# Mutating a nanobody against a BrnT family toxin

The target is a bacterial BrnT family toxin.

Target sequence: MTVKKLIWDGWNIEHIARHNVTKDEVEELCTYQPIVEKGYGGRIRLIGPTNSGRMLGIVLAPKSDKIYYVVTARPASRKERKAYEQKNTKI

Starting nanobody, numbered sequentially rather than by an antibody scheme: DVQLVESGGGLVQPGGSLRLSCAYSGSIYNIYKMDWYRQAPGKERELVAGIGRSIYPGADSTNYADSVKGRFTISRDSAKNTVYLQMNSLKPEDTAVYYCNARVVRGGETYQYWGQGTQVTVSS

Here is the predicted structure of the unmutated complex.
Amino acid sequence: MTVKKLIWDGWNIEHIARHNVTKDEVEELCTYQPIVEKGYGGRIRLIGPTNSGRMLGIVLAPKSDKIYYVVTARPASRKERKAYEQKNTKI
Amino acid sequence: DVQLVESGGGLVQPGGSLRLSCAYSGSIYNIYKMDWYRQAPGKERELVAGIGRSIYPGADSTNYADSVKGRFTISRDSAKNTVYLQMNSLKPEDTAVYYCNARVVRGGETYQYWGQGTQVTVSS
């Protein structure tokens, strides 16, 4: 998967702030080998760590080719953390 | 557990160059970032450069301390399980022990592993 751009607005920035997640943390996560899982309704889930080592789950909605709207972001669930580890990624 | 072995340190004159290597082995899956840190005598350890894989277009995601930007380059060779630090235009202020660091996801948590370090001395 390749992401050209994430779309941000006042609503989604405020929404993720309720989970103590920042726009910068979401952007960081994209630079640290997040795993990609398909969600329902054409949505995509990213799971991975941030600079601080915080594990997040991100939900994206497709808007156009390789451009996604950030629907939500929050600390990764136990299931999401397990899914990340099972991918056995290598740098 | 991850083992990190640094090499390539040494004595060099100001303006010279060195290339450091960090070979990683062991439980190397789920390493998501590799960094170089350095520590000079009497100072705190500081980040020098880091590298991660990005899903944005382009090369790997890299970051640098302001003091080394434009002079140092971090790179990786995944086939050799090695991360490099190319250090150009070296200054006496770059004298330090250089440490490789790996950030790993294990048991749903993040951990850091460190090498033993390699000495870089920049002196006339």
């Amino acid at each position: 998967m390749t992401v050209k751009k994430l779309i941000w607005d006042g609503w989604n920035i405020e929404h993720i702030a309720r989970h103590n997640v920042t726009k910068d943390e979401v952007e960081e996560l994209c630079t640290y080998q997040p795993i990609v899982e398909k969600g329902y309704g054409g949505r995509i889930r990213l799971i991975g760590p941030t600079n601080s080592g915080r594990m997040l789950g991100i939900v994206l909605a497709p808007k156009s080719d390789k451009i996604y709207y950030v629907v939500t972001a929050r600390p990764a669930s136990r299931k999401e953390r397990k899914a990340y580890e099972q991918k056995n990624t290598k740098i | 557990d991850v083992q990190l072995v640094e090499s390539g340190g040494g004595l060099v004159q100001p303006g010279g160059s060195l290339r450091l290597s960090c070979a990683y082995s062991g439980s190397i899956y789920n390493i998501y970032k590799m960094d170089w840190y350095r520590q000079a005598p009497g100072k705190e350890r500081e980040l020098v450069a880091g590298i991660g894989r990005s899903i944005y277009p382009g090369a790997d995601s890299t970051n640098y301390a302001d003091s080394v930007k434009g002079r140092f380059t971090i790179s990786r060779d995944s086939a050799k399980n090695t991360v490099y630090l190319q250090m150009n235009s070296l200054k006496p202020e770059d004298t330090a022990v250089y440490y490789c660091n790996a950030r790993v996801v294990r048991g749903g948590e993040t951990y850091q592993y460190w090498g033993q370090g390699t000495q870089v001395t920049v002196s006339s």

Every structure and effect described here comes from a computed model of the interface, not from measurement.

## Trial 1: S54→T and R106→K

Together, S54→T and R106→K leave the nanobody a weaker binder in the prediction. In the parent sequence, the best design so far, CDR2 residue S54 rests against target T31, while R106 in CDR3 only grazes target E85. The variant cannot be placed reliably, so neither conservative change can be singled out. Both are dropped.

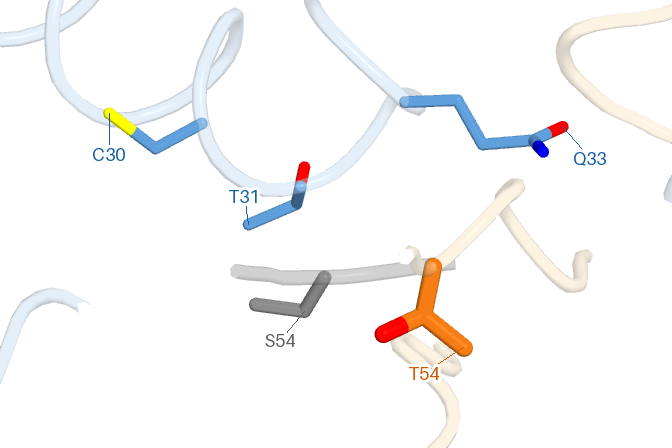
S54→T overlaid on the parent pose, with the old side chain gray, the new one orange, and target C30, T31 and Q33 blue. Here and below, any dashes link polar atoms that lie close in one sampled model; the text goes by what most predictions agree on, which may be fewer bonds.

## Trial 2: Y32→K and T110→V

The variant with Y32→K and T110→V is expected to bind worse. The binder's Y32, in CDR1, lies against target Y32 and P49, and T110 in CDR3 hydrogen-bonds to the backbone of target G53. Lysine gives up the ring and valine the hydroxyl. Either loss could matter, but no dependable pose emerges, and the parent sequence stays.

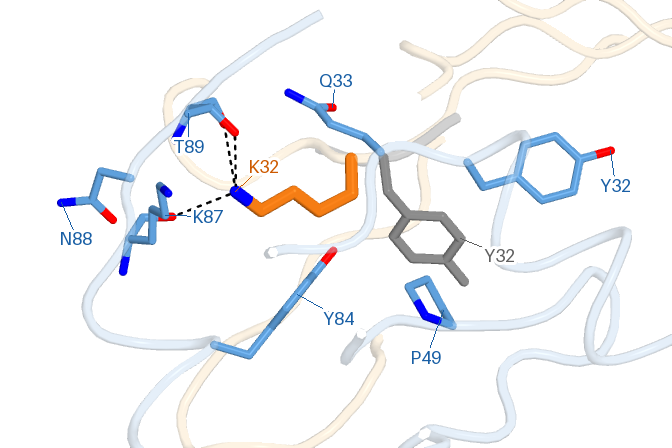
Binder Y32→K near target Y32, Q33 and P49.

## Trial 3: Y29→E and V105→Y

Introduce Y29→E and V105→Y and you get a steep decline in predicted binding. Y29 in CDR1 contacts target N88 and K90, while V105 in CDR3 nestles among target M55, Y84 and E85. Glutamate removes aromatic surface, and tyrosine may be too large for the valine's niche, though the variant's placement is uncertain. Neither is kept.

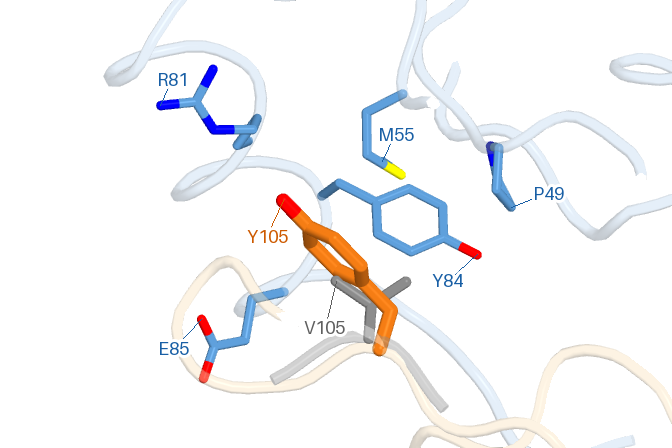
V105→Y beside target M55, Y84 and E85.

## Trial 4: N30→V

Introduced into CDR1, N30→V leaves the predicted affinity about the same. The asparagine hydrogen-bonds to target E85 and T89, whereas valine leans on target Y84 and N88. Binder Y29 also loses its packing, and binder R53 its bond to target K90. The new nonpolar contact may offset these losses, but the parent sequence keeps asparagine.

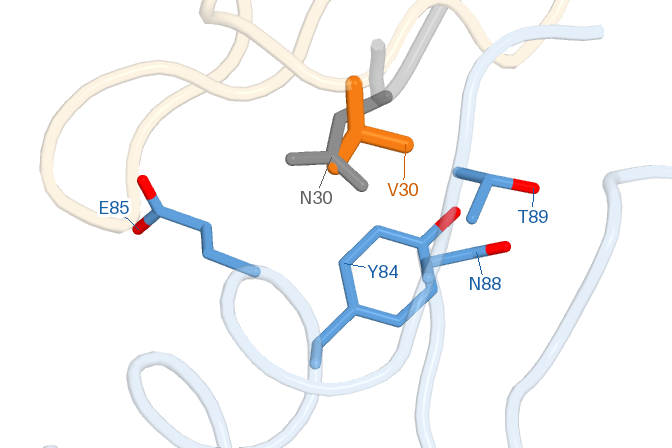
N30→V with target Y84, E85, N88 and T89.

## Trial 5: N30→R and G52→S

For N30→R with G52→S, the prediction is this: the variant binds better. R30 retains a hydrogen bond to the backbone of target E85 and lays its long chain along E85 and Q86, giving up the bonds to target T89. In CDR2, glycine hardly reaches the target, but S52 bonds to the backbone of target T31 and touches target Y32. Either mutation could supply the gain, and both are carried forward.

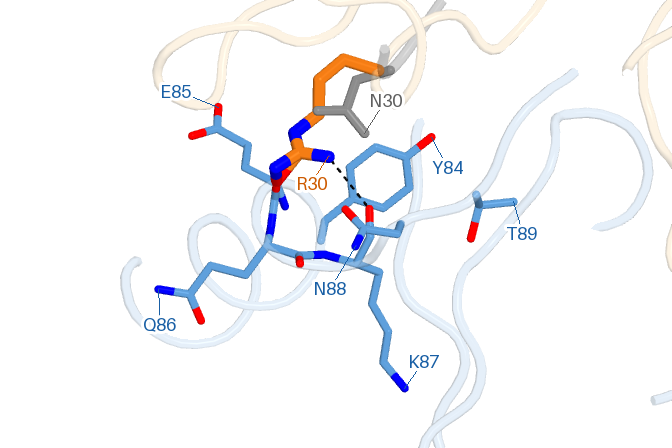
N30→R alongside target E85, Q86 and T89.

## Trial 6: R53→Y

R53→Y makes the nanobody a far weaker binder, as modelled. This CDR2 arginine pairs backbone to backbone with target Q33, contacts target Q33 and I91, and hydrogen-bonds to the backbone of target K90. A rigid ring probably cannot follow the same path as the flexible arginine. The variant has no trustworthy pose and is discarded.

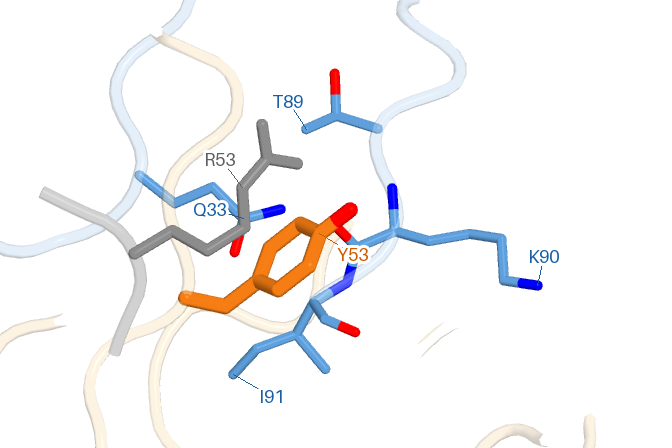
R53→Y overlaid on the parent pose, near target Q33, K90 and I91.

## Trial 7: I55→L

The I55→L variant is predicted to bind better. This CDR2 residue occupies a hydrophobic patch formed by target V3, P34 and L46, held by main-chain hydrogen bonds to target V3 and C30. Leucine preserves all that while trading side-chain contact with target C30 for M1, and the backbone of binder I31 gains a bond to target Q33. Branching one carbon farther out seems to suit the patch. L55 joins the parent sequence.

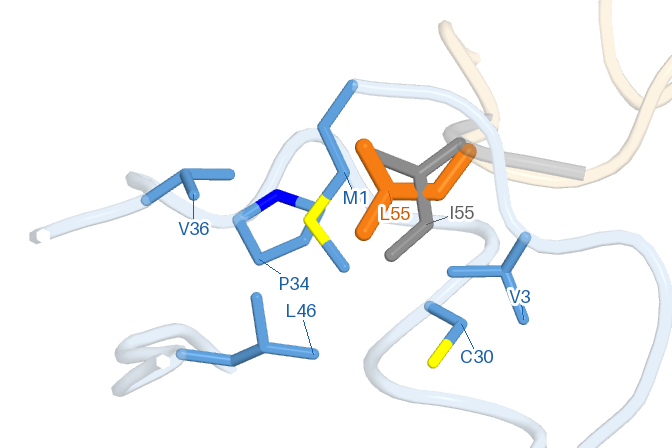
I55→L among target M1, V3, C30, P34 and L46.

## Trial 8: R53→Y

Introduce R53→Y with L55 in place, and computed binding falls sharply. The parent's arginine still engages target Q33, K90 and I91, and the tyrosine variant again finds no convincing position. The nearby leucine apparently does not compensate, so R53 stays.

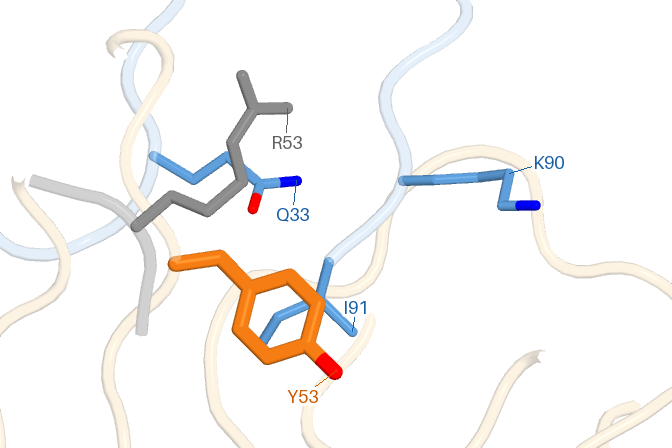
R53→Y superimposed on the parent pose, with target Q33, K90 and I91.

## Trial 9: L55→V and Y56→F

Placed together in CDR2, L55→V and Y56→F badly compromise the predicted affinity. Valine keeps the main-chain bonds but no longer reaches target M1 or L46. Phenylalanine still covers target V3, C30 and T31 but lacks the hydroxyl that bonds to target E27. Binder I31 also loses its bond to target Q33. New hydrogen bonds from binder S54 and R76 seem insufficient compensation. The two mutations' effects cannot be separated, and both are dropped.

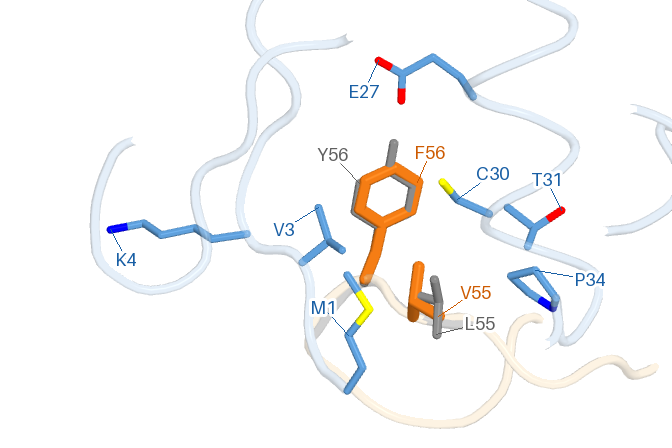
L55→V and Y56→F with target M1, V3, E27, C30 and P34.

## Trial 10: S54→V and G108→Q

With S54→V and G108→Q, the expectation is much worse binding. Binder S54 touches target T31, and the backbone of G108 in CDR3 hydrogen-bonds to the target helix at R81 and E85. Valine is β-branched, like the threonine of trial 1, and may crowd its site, while glutamine may disturb a turn that relies on glycine. Without a reliable pose these remain guesses. The parent sequence stands.

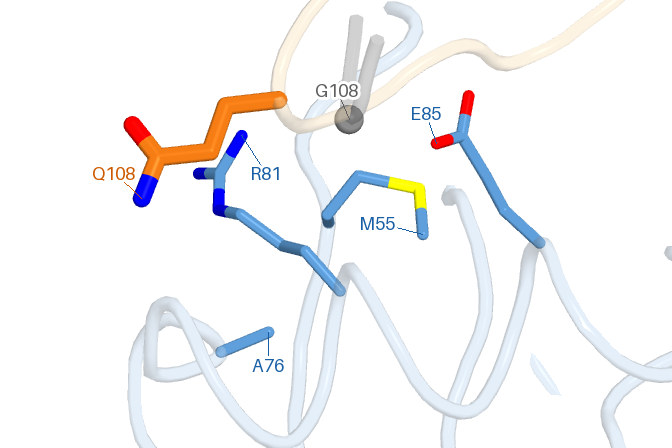
G108→Q overlaid on the parent pose, near target M55, R81 and E85.

## Trial 11: K33→R

K33→R leaves the nanobody a stronger predicted binder. Both side chains at this CDR1 position lie against target Y32, and no new contact appears; binder S52 actually loses its packing on that tyrosine. The flat guanidinium group may suit an aromatic neighbour better than lysine's amine does, though the contacts alone do not explain the gain. R33 is retained.

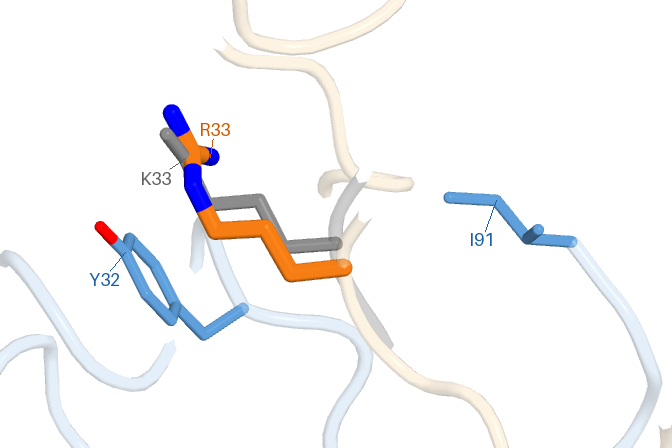
K33→R beside target Y32 and I91.

## Trial 12: S52→R

The S52→R variant is computed to bind far worse. The serine by now only brushes the target, whereas arginine reaches target Y32 and P49 and bonds to the P49 backbone. Binder R33 also picks up target N51. However, the packing between binder Y32 and target Y32 disappears, as do the links from binder Y29 to target T89 and binder I31 to target Q33. Arginine seems to win its contacts at CDR1's expense, and S52 stays.

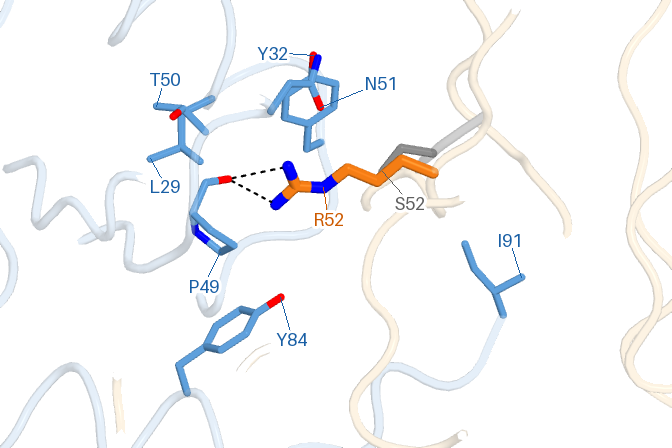
S52→R with target Y32, P49 and N51.

## Trial 13: Y56→L

Introduce Y56→L and the result is a large drop in modelled binding. Tyrosine spreads over target V3, C30 and T31 and bonds to target E27, while leucine scarcely meets that surface. Binder Y29 and I31 lose contacts too. Alongside trial 9, this suggests the site favors a ring with a hydroxyl, although the hydroxyl is not tested alone. Y56 remains.

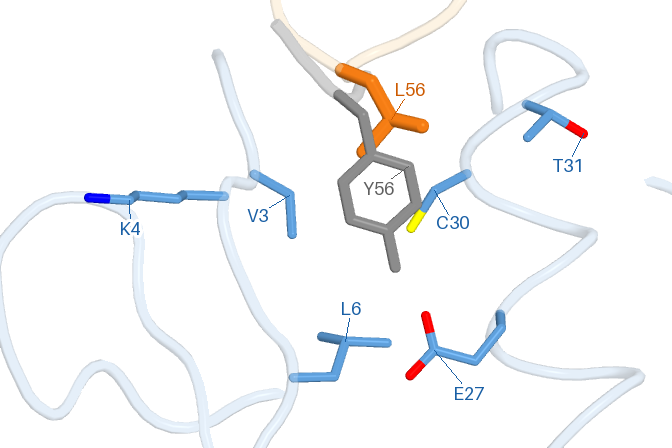
Y56→L near target V3, E27, C30 and T31.

## Trial 14: R53→Y

Introduced into the parent sequence carrying R33, R53→Y severely reduces the expected affinity and gives no settled pose. Here the steady contacts of R53 are with target Q33 alone, so losing the earlier bond to target K90 cannot be the whole explanation. A poor fit of the ring beside target Q33 is more plausible. Arginine is kept.

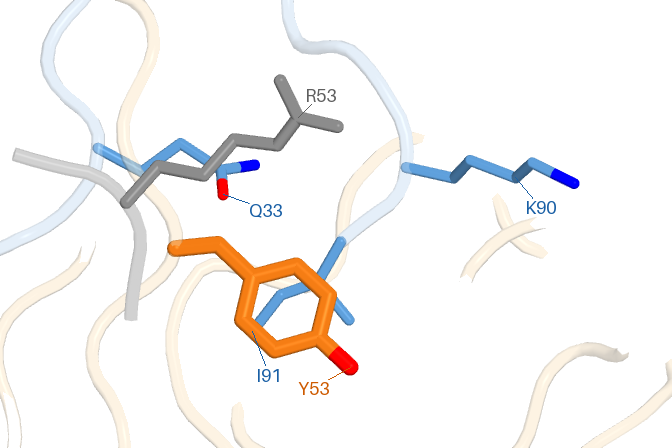
R53→Y laid onto the parent pose, beside target Q33, K90 and I91.

## Trial 15: S52→L

Here is the prediction for S52→L: it binds far worse. Serine sits at the edge of contact with target T31, Y32, Q33 and I91, and the leucine variant cannot be positioned with any certainty. Since both a charged and a nonpolar larger residue fare badly, size is the likely problem. The parent sequence is unchanged.

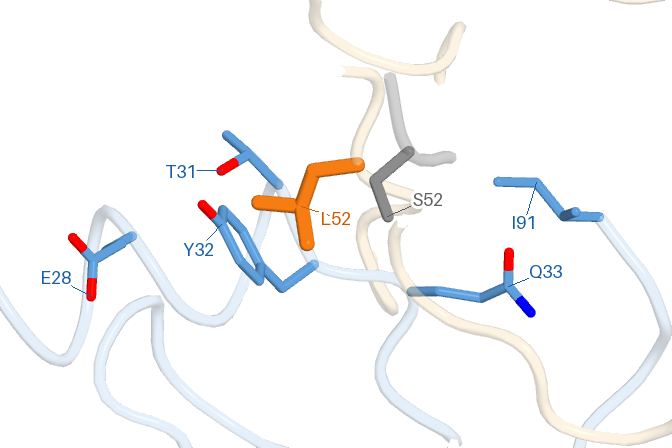
S52→L overlaid on the parent pose, among target T31, Y32, Q33 and I91.

## Trial 16: G108→D

G108→D leaves the nanobody a weaker binder in the model. Glycine's backbone bond to target E85 is lost, and aspartate only skims target R81, forming no salt bridge. Despite some new packing elsewhere, binder R103 and T110 lose their bonds to the backbone of target N51 and G53, and binder I31 releases target Q33. A side chain here probably unsettles CDR3, so glycine stays.

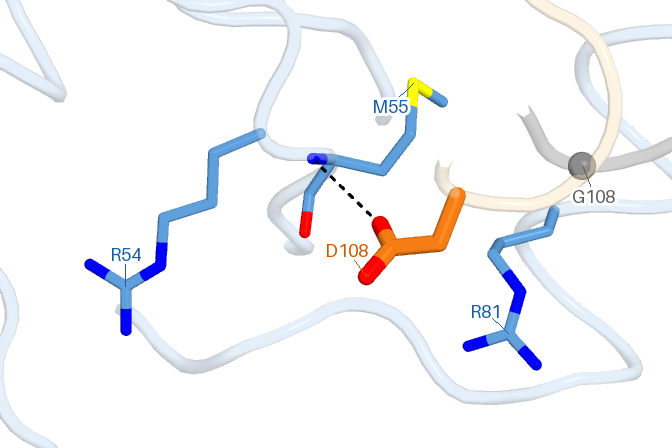
G108→D near target R54, M55 and R81, with the parent laid onto the variant's pose.

## Trial 17: R53→Y and L55→I

The variant combining R53→Y and L55→I is predicted to bind much worse. It replaces the arginine lying on target Q33 and reverts the leucine seated against target V3, P34 and L46. No credible pose results, but each change is unfavorable alone in earlier comparisons, so both may contribute. Neither is adopted.

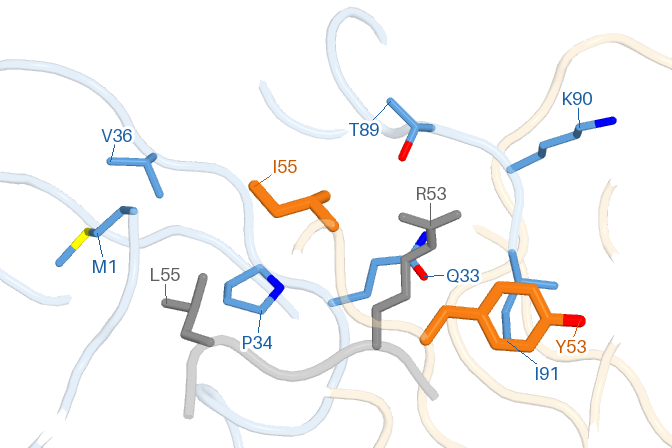
R53→Y and L55→I overlaid on the parent pose, with target M1, Q33, P34 and I91.

## Trial 18: Q112→R

Introduce Q112→R and you get an improvement in predicted binding. Neither residue at this CDR3 position makes a persistent contact with the target, so the contacts offer no explanation. An indirect effect on loop shape or charge is possible. R112 is carried forward.

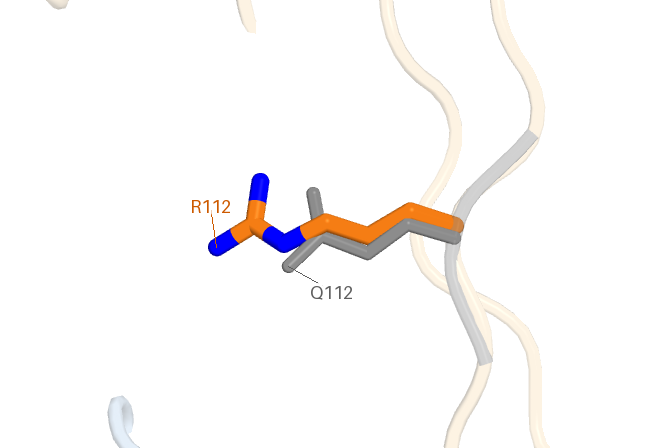
Q112→R, with no target residue close enough to be drawn.

## What the target asks of a binder

The best design carries N30→R, K33→R, G52→S, I55→L and Q112→R. It is predicted to bind far better than the starting nanobody, and its interface is modelled with confidence.

Final sequence: DVQLVESGGGLVQPGGSLRLSCAYSGSIYRIYRMDWYRQAPGKERELVAGISRSLYPGADSTNYADSVKGRFTISRDSAKNTVYLQMNSLKPEDTAVYYCNARVVRGGETYRYWGQGTQVTVSS

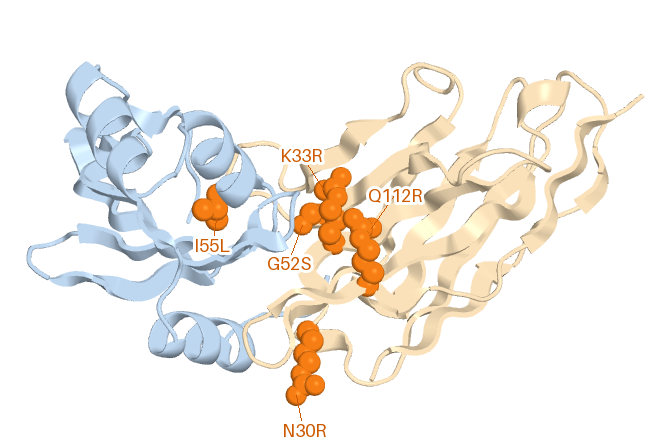
The final complex, with the target pale blue, the binder pale orange and the mutated side chains as orange spheres.

The predictions favor a CDR2 whose backbone pairs with target V3, C30 and Q33. That loop does best with a small residue at 52, arginine rather than tyrosine at 53, leucine at 55 for the hydrophobic patch, and tyrosine at 56 to reach target E27.

In CDR1, they favor arginine over lysine at 33, against target Y32, and probably tyrosines at 29 and 32, although these are changed only in pairs. Position 30 is tolerant, and its arginine has no steady contact in the final model. CDR1 and framework residues Y24, R76, S78 and N81 together hold the target's terminal K90 and I91.

In CDR3, the favored design keeps compact V105 and G108 against the target helix and T110 bonded to target G53. Binder E109 forms a salt bridge with target R81, and binder R112 helps for reasons the contacts do not reveal.

The predictions argue against bulk at binder position 52, tyrosine at 53, leucine at 56 and aspartate at 108, and against extra contacts that cost neighbouring residues their own.